A phenylalanine set on a helix, close to a leucine and two acidic side chains, is the most distinctive residue of the site considered here. The site belongs to a Gp15 family bacteriophage protein from Thomasclavelia cocleata, and the binder is a nanobody.

Target sequence: MNILLTKLPKSVEIKDREYLVKTDFRAWIEFEIEFQKTSNLERKLDLIFNMFKIRPVIKNVDEFNCLIKEIIKFYNCDEKINNEKGNENNSSGPLIYSFKNDHFHIYTDFLRFYSIDLNEVKYLHWWKFRQMFIELPEDSKIKTIMMYRSIKITSKMSPEHRQFYAKMKRIYALEDNRTAKDKTRSFGSLLASHMKITDKVR

Starting nanobody: QVQLQESGGGLVQAGGSLRLSCAASGHEYSLILLGWYRQAPGKEREFVAAIQRDGIANYADSVKGRFTISRDNAKNTVYLQMNSLKPEDTAVYYCASYQVGYWGQGTQVTVSS

Here is the predicted structure of the unmutated complex.
Amino acid sequence: MNILLTKLPKSVEIKDREYLVKTDFRAWIEFEIEFQKTSNLERKLDLIFNMFKIRPVIKNVDEFNCLIKEIIKFYNCDEKINNEKGNENNSSGPLIYSFKNDHFHIYTDFLRFYSIDLNEVKYLHWWKFRQMFIELPEDSKIKTIMMYRSIKITSKMSPEHRQFYAKMKRIYALEDNRTAKDKTRSFGSLLASHMKITDKVR
Amino acid sequence: QVQLQESGGGLVQAGGSLRLSCAASGHEYSLILLGWYRQAPGKEREFVAAIQRDGIANYADSVKGRFTISRDNAKNTVYLQMNSLKPEDTAVYYCASYQVGYWGQGTQVTVSS
Repeated sequence: MNILLTKLPKSVEIKDREYLVKTDFRAWIEFEIEFQKTSNLERKLDLIFNMFKIRPVIKNVDEFNCLIKEIIKFYNCDEKINNEKGNENNSSGPLIYSFKNDHFHIYTDFLRFYSIDLNEVKYLHWWKFRQMFIELPEDSKIKTIMMYRSIKITSKMSPEHRQFYAKMKRIYALEDNRTAKDKTRSFGSLLASHMKITDKVR
Repeated sequence: QVQLQESGGGLVQAGGSLRLSCAASGHEYSLILLGWYRQAPGKEREFVAAIQRDGIANYADSVKGRFTISRDNAKNTVYLQMNSLKPEDTAVYYCASYQVGYWGQGTQVTVSS
């Protein structure tokens, strides 16, 4: 898909049928926050089904597995799921940003750099929002915070730089990273667990 | 939250028949693949049969040809017709929703020789 040539998707295809999905960035932000908060399988499935404008009627396991994969693809903006080394939250590493904790910084950065008031905008497609978020300047507040969270402190840095970055890591630490290690939260984990249950009955 | 209520268990002589029922309720995604497990005392839980909303069914080898699973999607009810019952079929039979990994309280089936 080329954003310069084609309109952004408003549906997903499941076994040759199209289903309209929520496309506004606020729906997907809420989805991400709520999905990360729970380890309950039924709650996670409910969150996935709520991303459709009309909840689909799924008749069999193959359609269900396809539905899960298509929602994951839409959430990831059709990116490959298995990046070997990623600087994004969908990697297996700790979170480097959080729409829950960093919301004021993200809001002010969009206002400052794009003249967009995210609290007042009527509609913004999730893929546009996510691409604009990725492309925020490196000196934006959120990108600076993400750098503090991801930078490795080494002995090659001056003692003053090590002390500064250690302080910044503590100030901007995400509490959710501690609980995320203790819970199965990833889409990959959900799909694997669900397929294991389904395979037992085949 | 999914709810499953089994009924129809009881005592029957070998060679006899029973029909189990499971009234299911819950979110649509919890009703896609429904079925039955069984567990005899001191043994692991064993898959018996499952049925998809589209009617396609699967059976354990030990019950194939003797048991038939069916469902009424209008009532969200699943049935297990058990024929040619053997003493080794004696167990508690649990209705299950496979998408959410939940099963009911169970119903006792006892097959006397």

Residues are numbered sequentially along each chain, without an antibody numbering scheme. All structures and binding effects are computed estimates that await experimental testing.

That phenylalanine is target Phe49, which CDR1 meets together with Glu42, Leu45 and Asp46. CDR2 follows the target loop from Ile58 to Asn60, while CDR3 reaches Phe64, His194 and Val201. Each mutant is compared with the reference, the best design up to that point. Replacements always refer to the binder.

## Mutant 1: Y98I and Q99I

In CDR3, Tyr98 rests against target Ile197 and Val201, while Gln99 touches target Phe64 and hydrogen-bonds to His194. For this variant, predicted affinity rises relative to the starting design, and it becomes the reference. Ile98 retains only Val201, and Ile99 contacts Phe64 and His194 without the hydrogen bond. Branched hydrocarbon probably suits this largely nonpolar surface, although neither replacement can be credited alone.

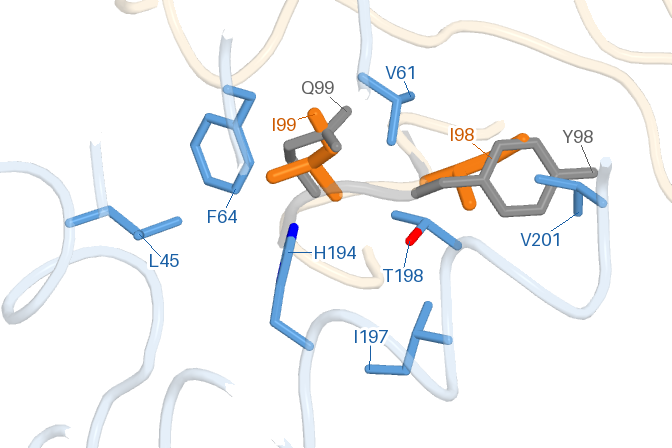
Y98I and Q99I near target Phe64, His194, Ile197 and Val201, with old side chains gray, new ones orange and target residues blue. Throughout, dashed lines are the polar contacts of just the one model drawn; only those that persist from model to model count as bonds in the text.

## Mutant 2: Q52H and D54H

In CDR2, Gln52 touches target Asn60 and hydrogen-bonds to the Val61 backbone. Asp54 hydrogen-bonds to target Asn60 and pairs backbones with Lys59. As a variant of the reference, this mutant is predicted to be a much weaker binder. It cannot be placed reliably, perhaps because histidine rings cannot reproduce the original bonding geometry.

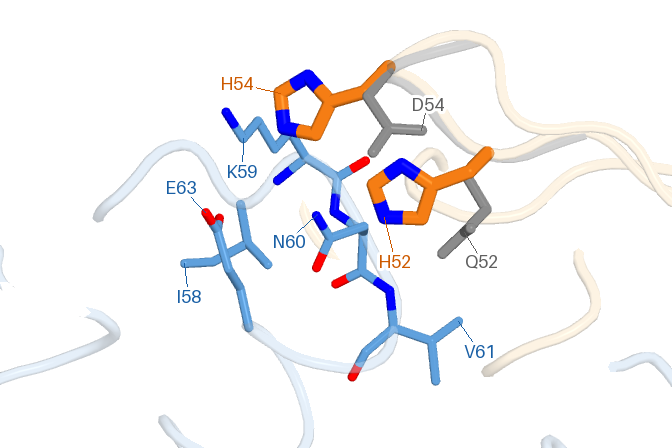
Q52H and D54H, laid onto the reference pose, near target Lys59, Asn60 and Val61.

## Mutant 3: D54R and I98Y

Asp54 lies against target Lys59 and Asn60, and Ile98 against target Val201. Replacing them yields a binder expected to grip far less firmly than the reference. Its position is uncertain. Since the starting design accommodates Tyr98, the likelier cause is the arginine, which brings positive charge beside Lys59.

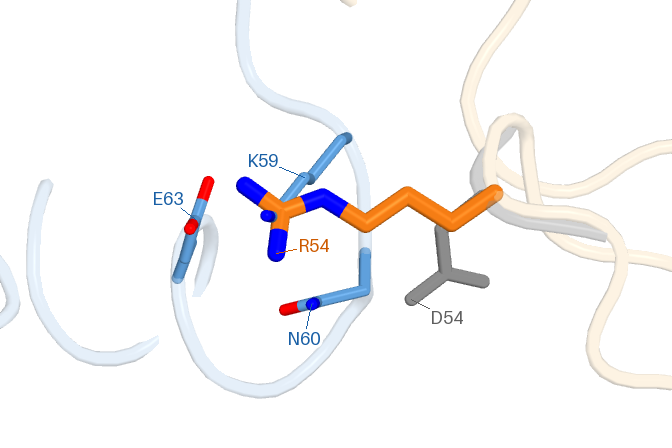
D54R, laid onto the reference pose, near target Lys59, Asn60 and Glu63.

## Mutant 4: Y29K and Q52I

Tyr29 in CDR1 covers target Glu42, Leu45, Asp46 and Phe49 and hydrogen-bonds to the Glu42 backbone. Gln52 bonds to the target backbone at Val61. Predicted affinity falls sharply, and no dependable binding mode emerges. Lysine might complement the nearby acids but offers no ring to Phe49, and an isoleucine side chain cannot hydrogen-bond.

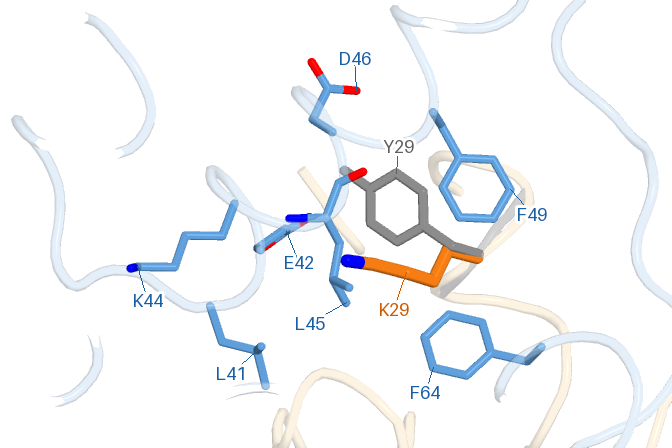
Y29K, laid onto the reference pose, near target Glu42, Leu45, Asp46 and Phe49.

## Mutant 5: Y29L and D54S

Tyr29 contacts the target helix bearing Phe49, and Asp54 bonds to target Asn60. This mutant is modelled as a far weaker binder than the reference. Its placement is unresolved. Leucine preserves hydrophobicity without a flat face, and serine may be too short to reach Asn60.

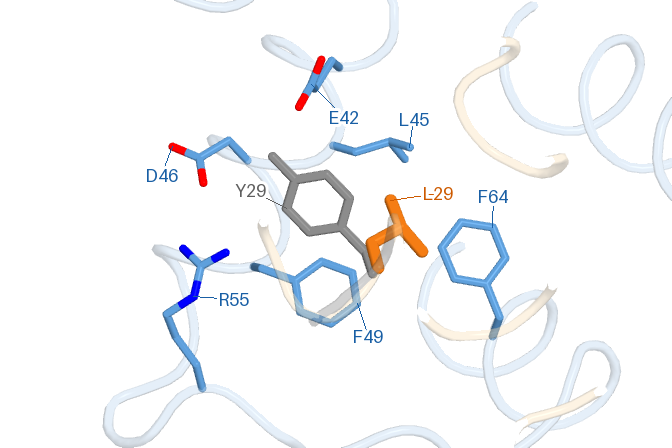
Y29L, laid onto the reference pose, near target Leu45, Asp46 and Phe49.

## Mutant 6: Y29W and R53N

Tyr29 spans target Glu42 to Phe49, while Arg53 hydrogen-bonds to the backbones of target Ile58 and Lys59. The resulting binder is predicted to hold the target much less firmly. Trp29 keeps Leu45, Asp46 and Phe49 but loses Glu42. Asn53 keeps Lys59 but loses the Ile58 bond, and binder Asp54 no longer nestles against Lys59. Either the bulkier ring or the shortened side chain could be responsible.

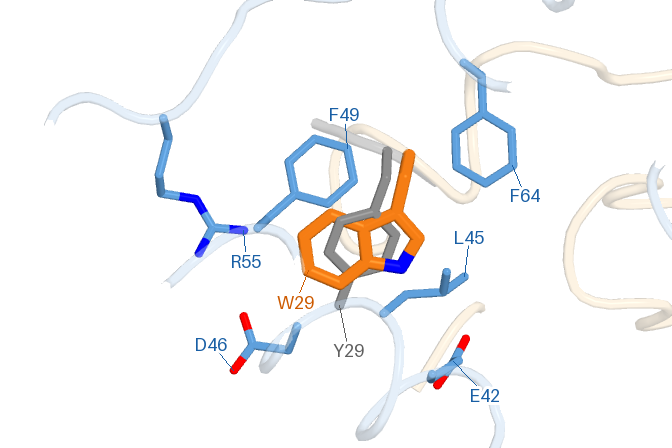
Y29W near target Glu42, Leu45, Asp46 and Phe49.

## Mutant 7: E28Y and I32V

In the reference, Glu28 only grazes target Pro56, whereas Ile32 sits against target Ile58, Asn60 and Phe64. For this variant, computed affinity drops steeply. Tyr28 gains contact with Arg55 and Ile58, but Val32 no longer reaches Phe64. That hydrophobic contact may be worth more than anything the tyrosine adds.

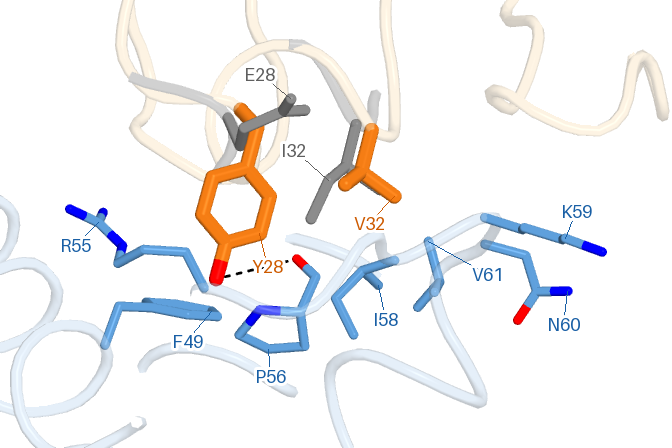
E28Y and I32V near target Arg55, Pro56, Ile58 and Asn60.

## Mutant 8: I32L and D54R

Ile32 touches target Ile58, Asn60 and Phe64, and Asp54 adjoins target Lys59. The mutant is expected to be a much weaker binder than the reference. No trustworthy complex results. Arginine may again be repelled by Lys59, so the effect of leucine's different branching remains unknown.

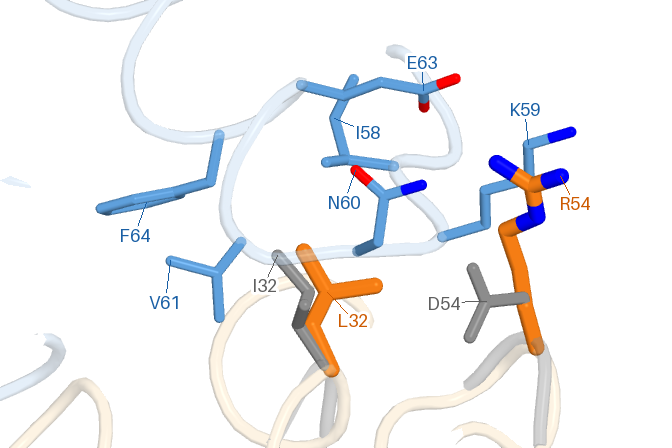
I32L and D54R, laid onto the reference pose, near target Lys59, Asn60 and Phe64.

## Mutant 9: E28W and Y29L

Glu28 is peripheral, near target Pro56, while Tyr29 lies against target Leu45 and Phe49. These replacements yield a far looser predicted grip. The binding mode is uncertain. Loss of the ring at position 29 is a plausible cause, though tryptophan could also crowd the target loop.

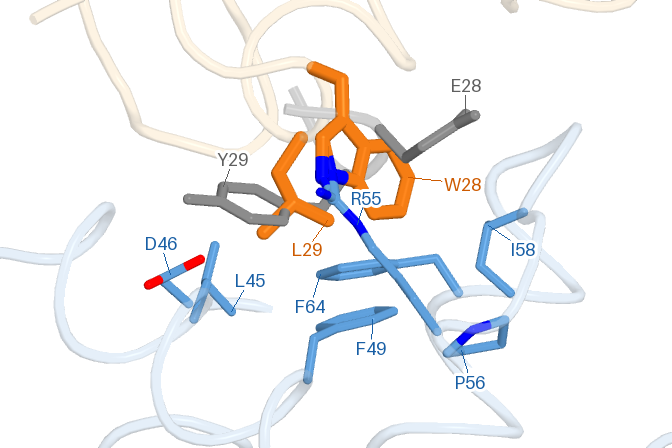
E28W and Y29L near target Leu45, Phe49, Arg55 and Pro56.

## Mutant 10: D54W and I98L

Asp54 bonds to target Lys59 and Asn60, and Ile98 meets target Val201. Relative to the reference, predicted affinity falls heavily, with no reliable placement. Exchanging a small acid for an indole at a polar loop seems more disruptive than exchanging isoleucine for its isomer.

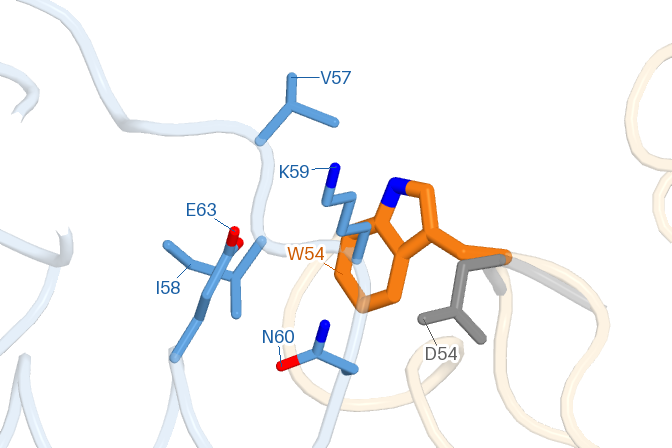
D54W, laid onto the reference pose, near target Lys59, Asn60 and Glu63.

## Mutant 11: H27Y and D54N

His27 in CDR1 brushes target Glu42, Asp46 and Arg55, while Asp54 sits beside target Lys59. This variant is computed to be a far weaker binder. Its orientation is unresolved. Asparagine preserves aspartate's size, which suggests that the negative charge matters, although H27Y may contribute.

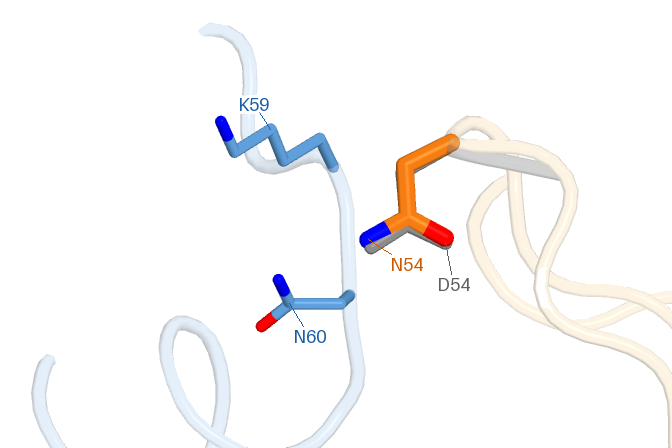
D54N, laid onto the reference pose, near target Lys59 and Asn60.

## Mutant 12: H27D and Y29W

His27 lies just within reach of target Glu42 and Asp46, both of which Tyr29 contacts. The replacements give a binder predicted to grip much less firmly. It cannot be positioned with confidence. Asp27 would bring negative charge toward these acids, and tryptophan may again be too large.

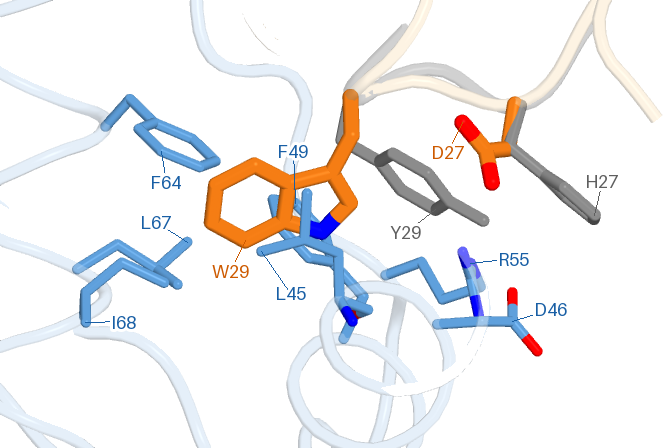
H27D and Y29W, laid onto the reference pose, near target Asp46, Phe49 and Arg55.

## Mutant 13: Y29A and Q52L

Tyr29 covers target Leu45 and Phe49, and Gln52 bonds to the target's Val61 backbone. Modelled affinity falls far below that of the reference, and the complex is poorly defined. Alanine removes the ring and leucine the amide, so two separate anchors are probably weakened.

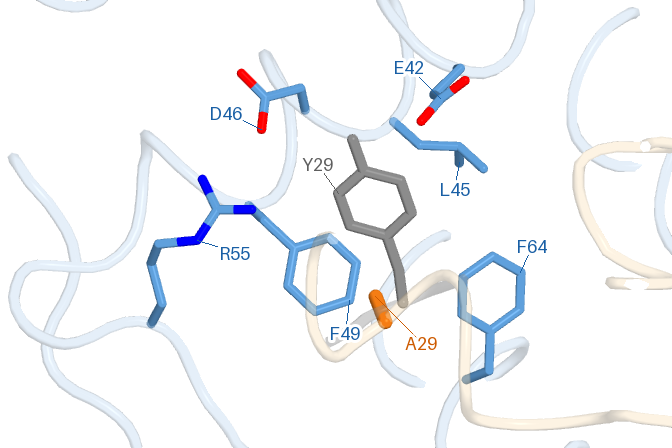
Y29A, laid onto the reference pose, near target Glu42, Leu45 and Phe49.

## Mutant 14: Q52L and I99S

Gln52 meets target Asn60 and Val61, while Ile99 rests against target Phe64 and His194. As a variant of the reference, this is predicted to be a much weaker binder. Its placement is doubtful. Besides the missing amide, the small serine would probably leave Phe64 poorly covered.

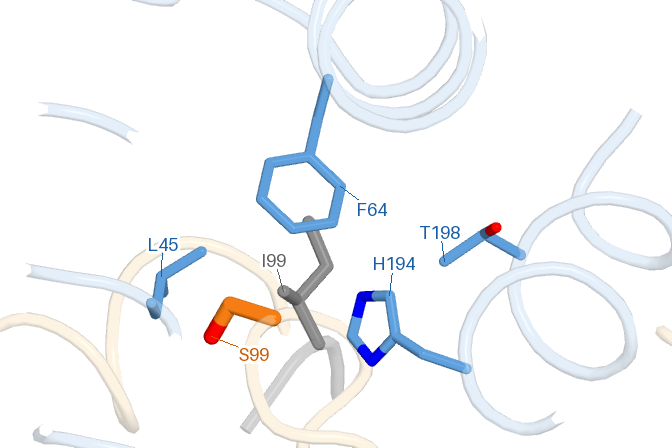
I99S near target Leu45, Phe64, His194 and Thr198.

## Mutant 15: L33S and R53G

Leu33 touches target Val61, and Arg53 engages target Ile58 and Lys59. This pair yields a binder expected to hold on far less firmly. No credible binding mode appears. Serine gives up hydrophobic surface, while glycine removes a side chain and may loosen CDR2.

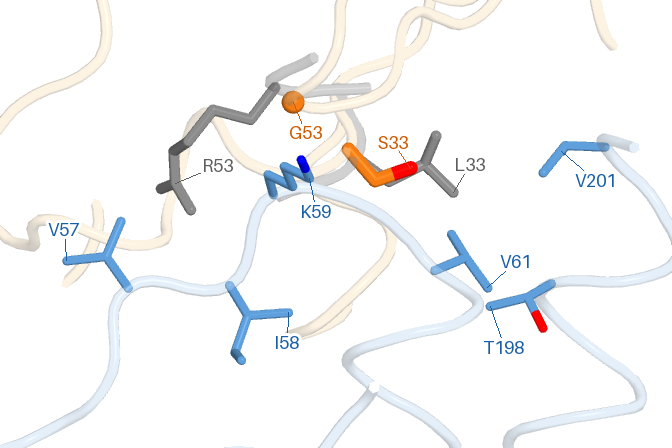
L33S and R53G, laid onto the reference pose, near target Ile58, Lys59 and Val61.

## Mutant 16: Y29F and N58K

Tyr29 covers the Phe49 patch and bonds to the target's Glu42 backbone. Binder Asn58 in CDR2 only skims target Val201 and Arg202. For this variant, predicted affinity rises, and it becomes the reference.

Phe29 retains Glu42, Leu45, Asp46 and Phe49 without the hydrogen bond, suggesting that the ring matters more than the hydroxyl. Lys58 extends along Val201 and Arg202 and hydrogen-bonds to the Arg202 backbone. Binder Val2 and His27 settle against Glu42, and His27 also against Asp46, while binder Asp54 eases away from Lys59 but keeps its hydrogen bonds. The gain cannot be assigned to either replacement alone.

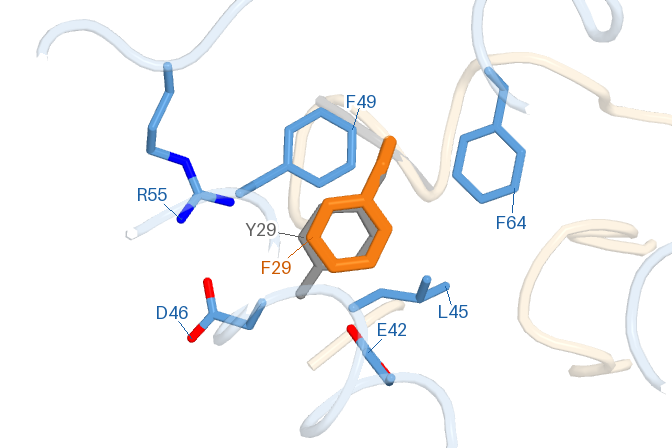
Y29F near target Glu42, Leu45, Asp46 and Phe49.

## Mutant 17: F29T and I98L

Phe29 spans target Glu42, Leu45, Asp46 and Phe49, and Ile98 touches target Val201. This mutant is predicted to be a far weaker binder than the reference. Thr29 reaches only Leu45 and Phe49, while Leu98 keeps Val201. Binder His27 gains hydrogen bonds to Glu42 and Arg55, and binder Val100 meets Leu41, but these apparently cannot make up for the missing ring.

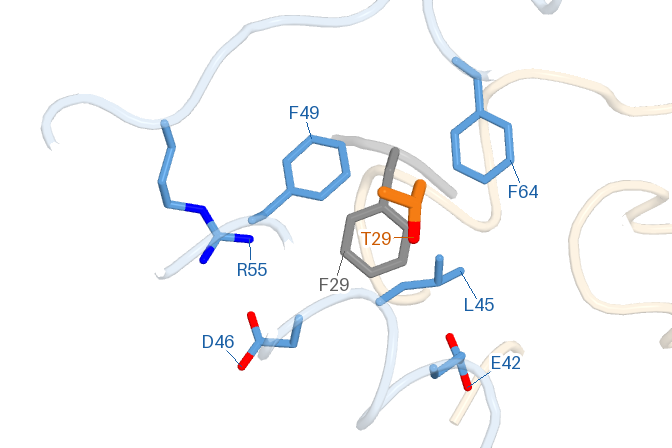
F29T near target Glu42, Leu45, Asp46 and Phe49.

## What the target wants from a binder

The best design is mutant 16, which carries Y29F, N58K, Y98I and Q99I. Its interface is modelled with confidence, and its predicted binding is far stronger than that of the starting nanobody.

Final sequence: QVQLQESGGGLVQAGGSLRLSCAASGHEFSLILLGWYRQAPGKEREFVAAIQRDGIAKYADSVKGRFTISRDNAKNTVYLQMNSLKPEDTAVYYCASIIVGYWGQGTQVTVSS

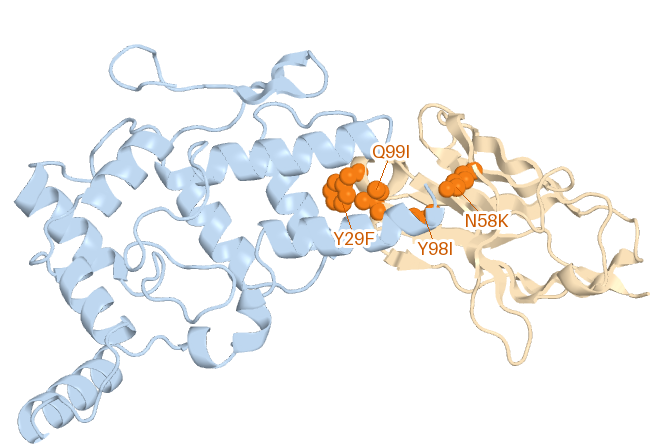
The final complex, with the target pale blue, the binder pale orange and side chains that differ from the start as orange spheres.

Because every mutant carries paired replacements, preferences at single positions are inferences. The predictions favor a six-membered aromatic ring at binder position 29, over target Leu45 and Phe49. They favor branched hydrophobic residues at binder positions 32 and 99 against target Phe64, at 33 against Val61 and at 98 against Val201.

The target loop appears to need polar partners: binder Gln52 for the Val61 backbone, Arg53 for the Ile58 backbone, and a small acid, Asp54, beside Lys59 and Asn60. A long lysine at binder position 58 can extend the interface to target Arg202.

The predictions argue against tryptophan or nonaromatic residues at binder position 29, against any tested departure from Gln52, Arg53 or Asp54, and against shrinking the side chains that cover target Val61 and Phe64.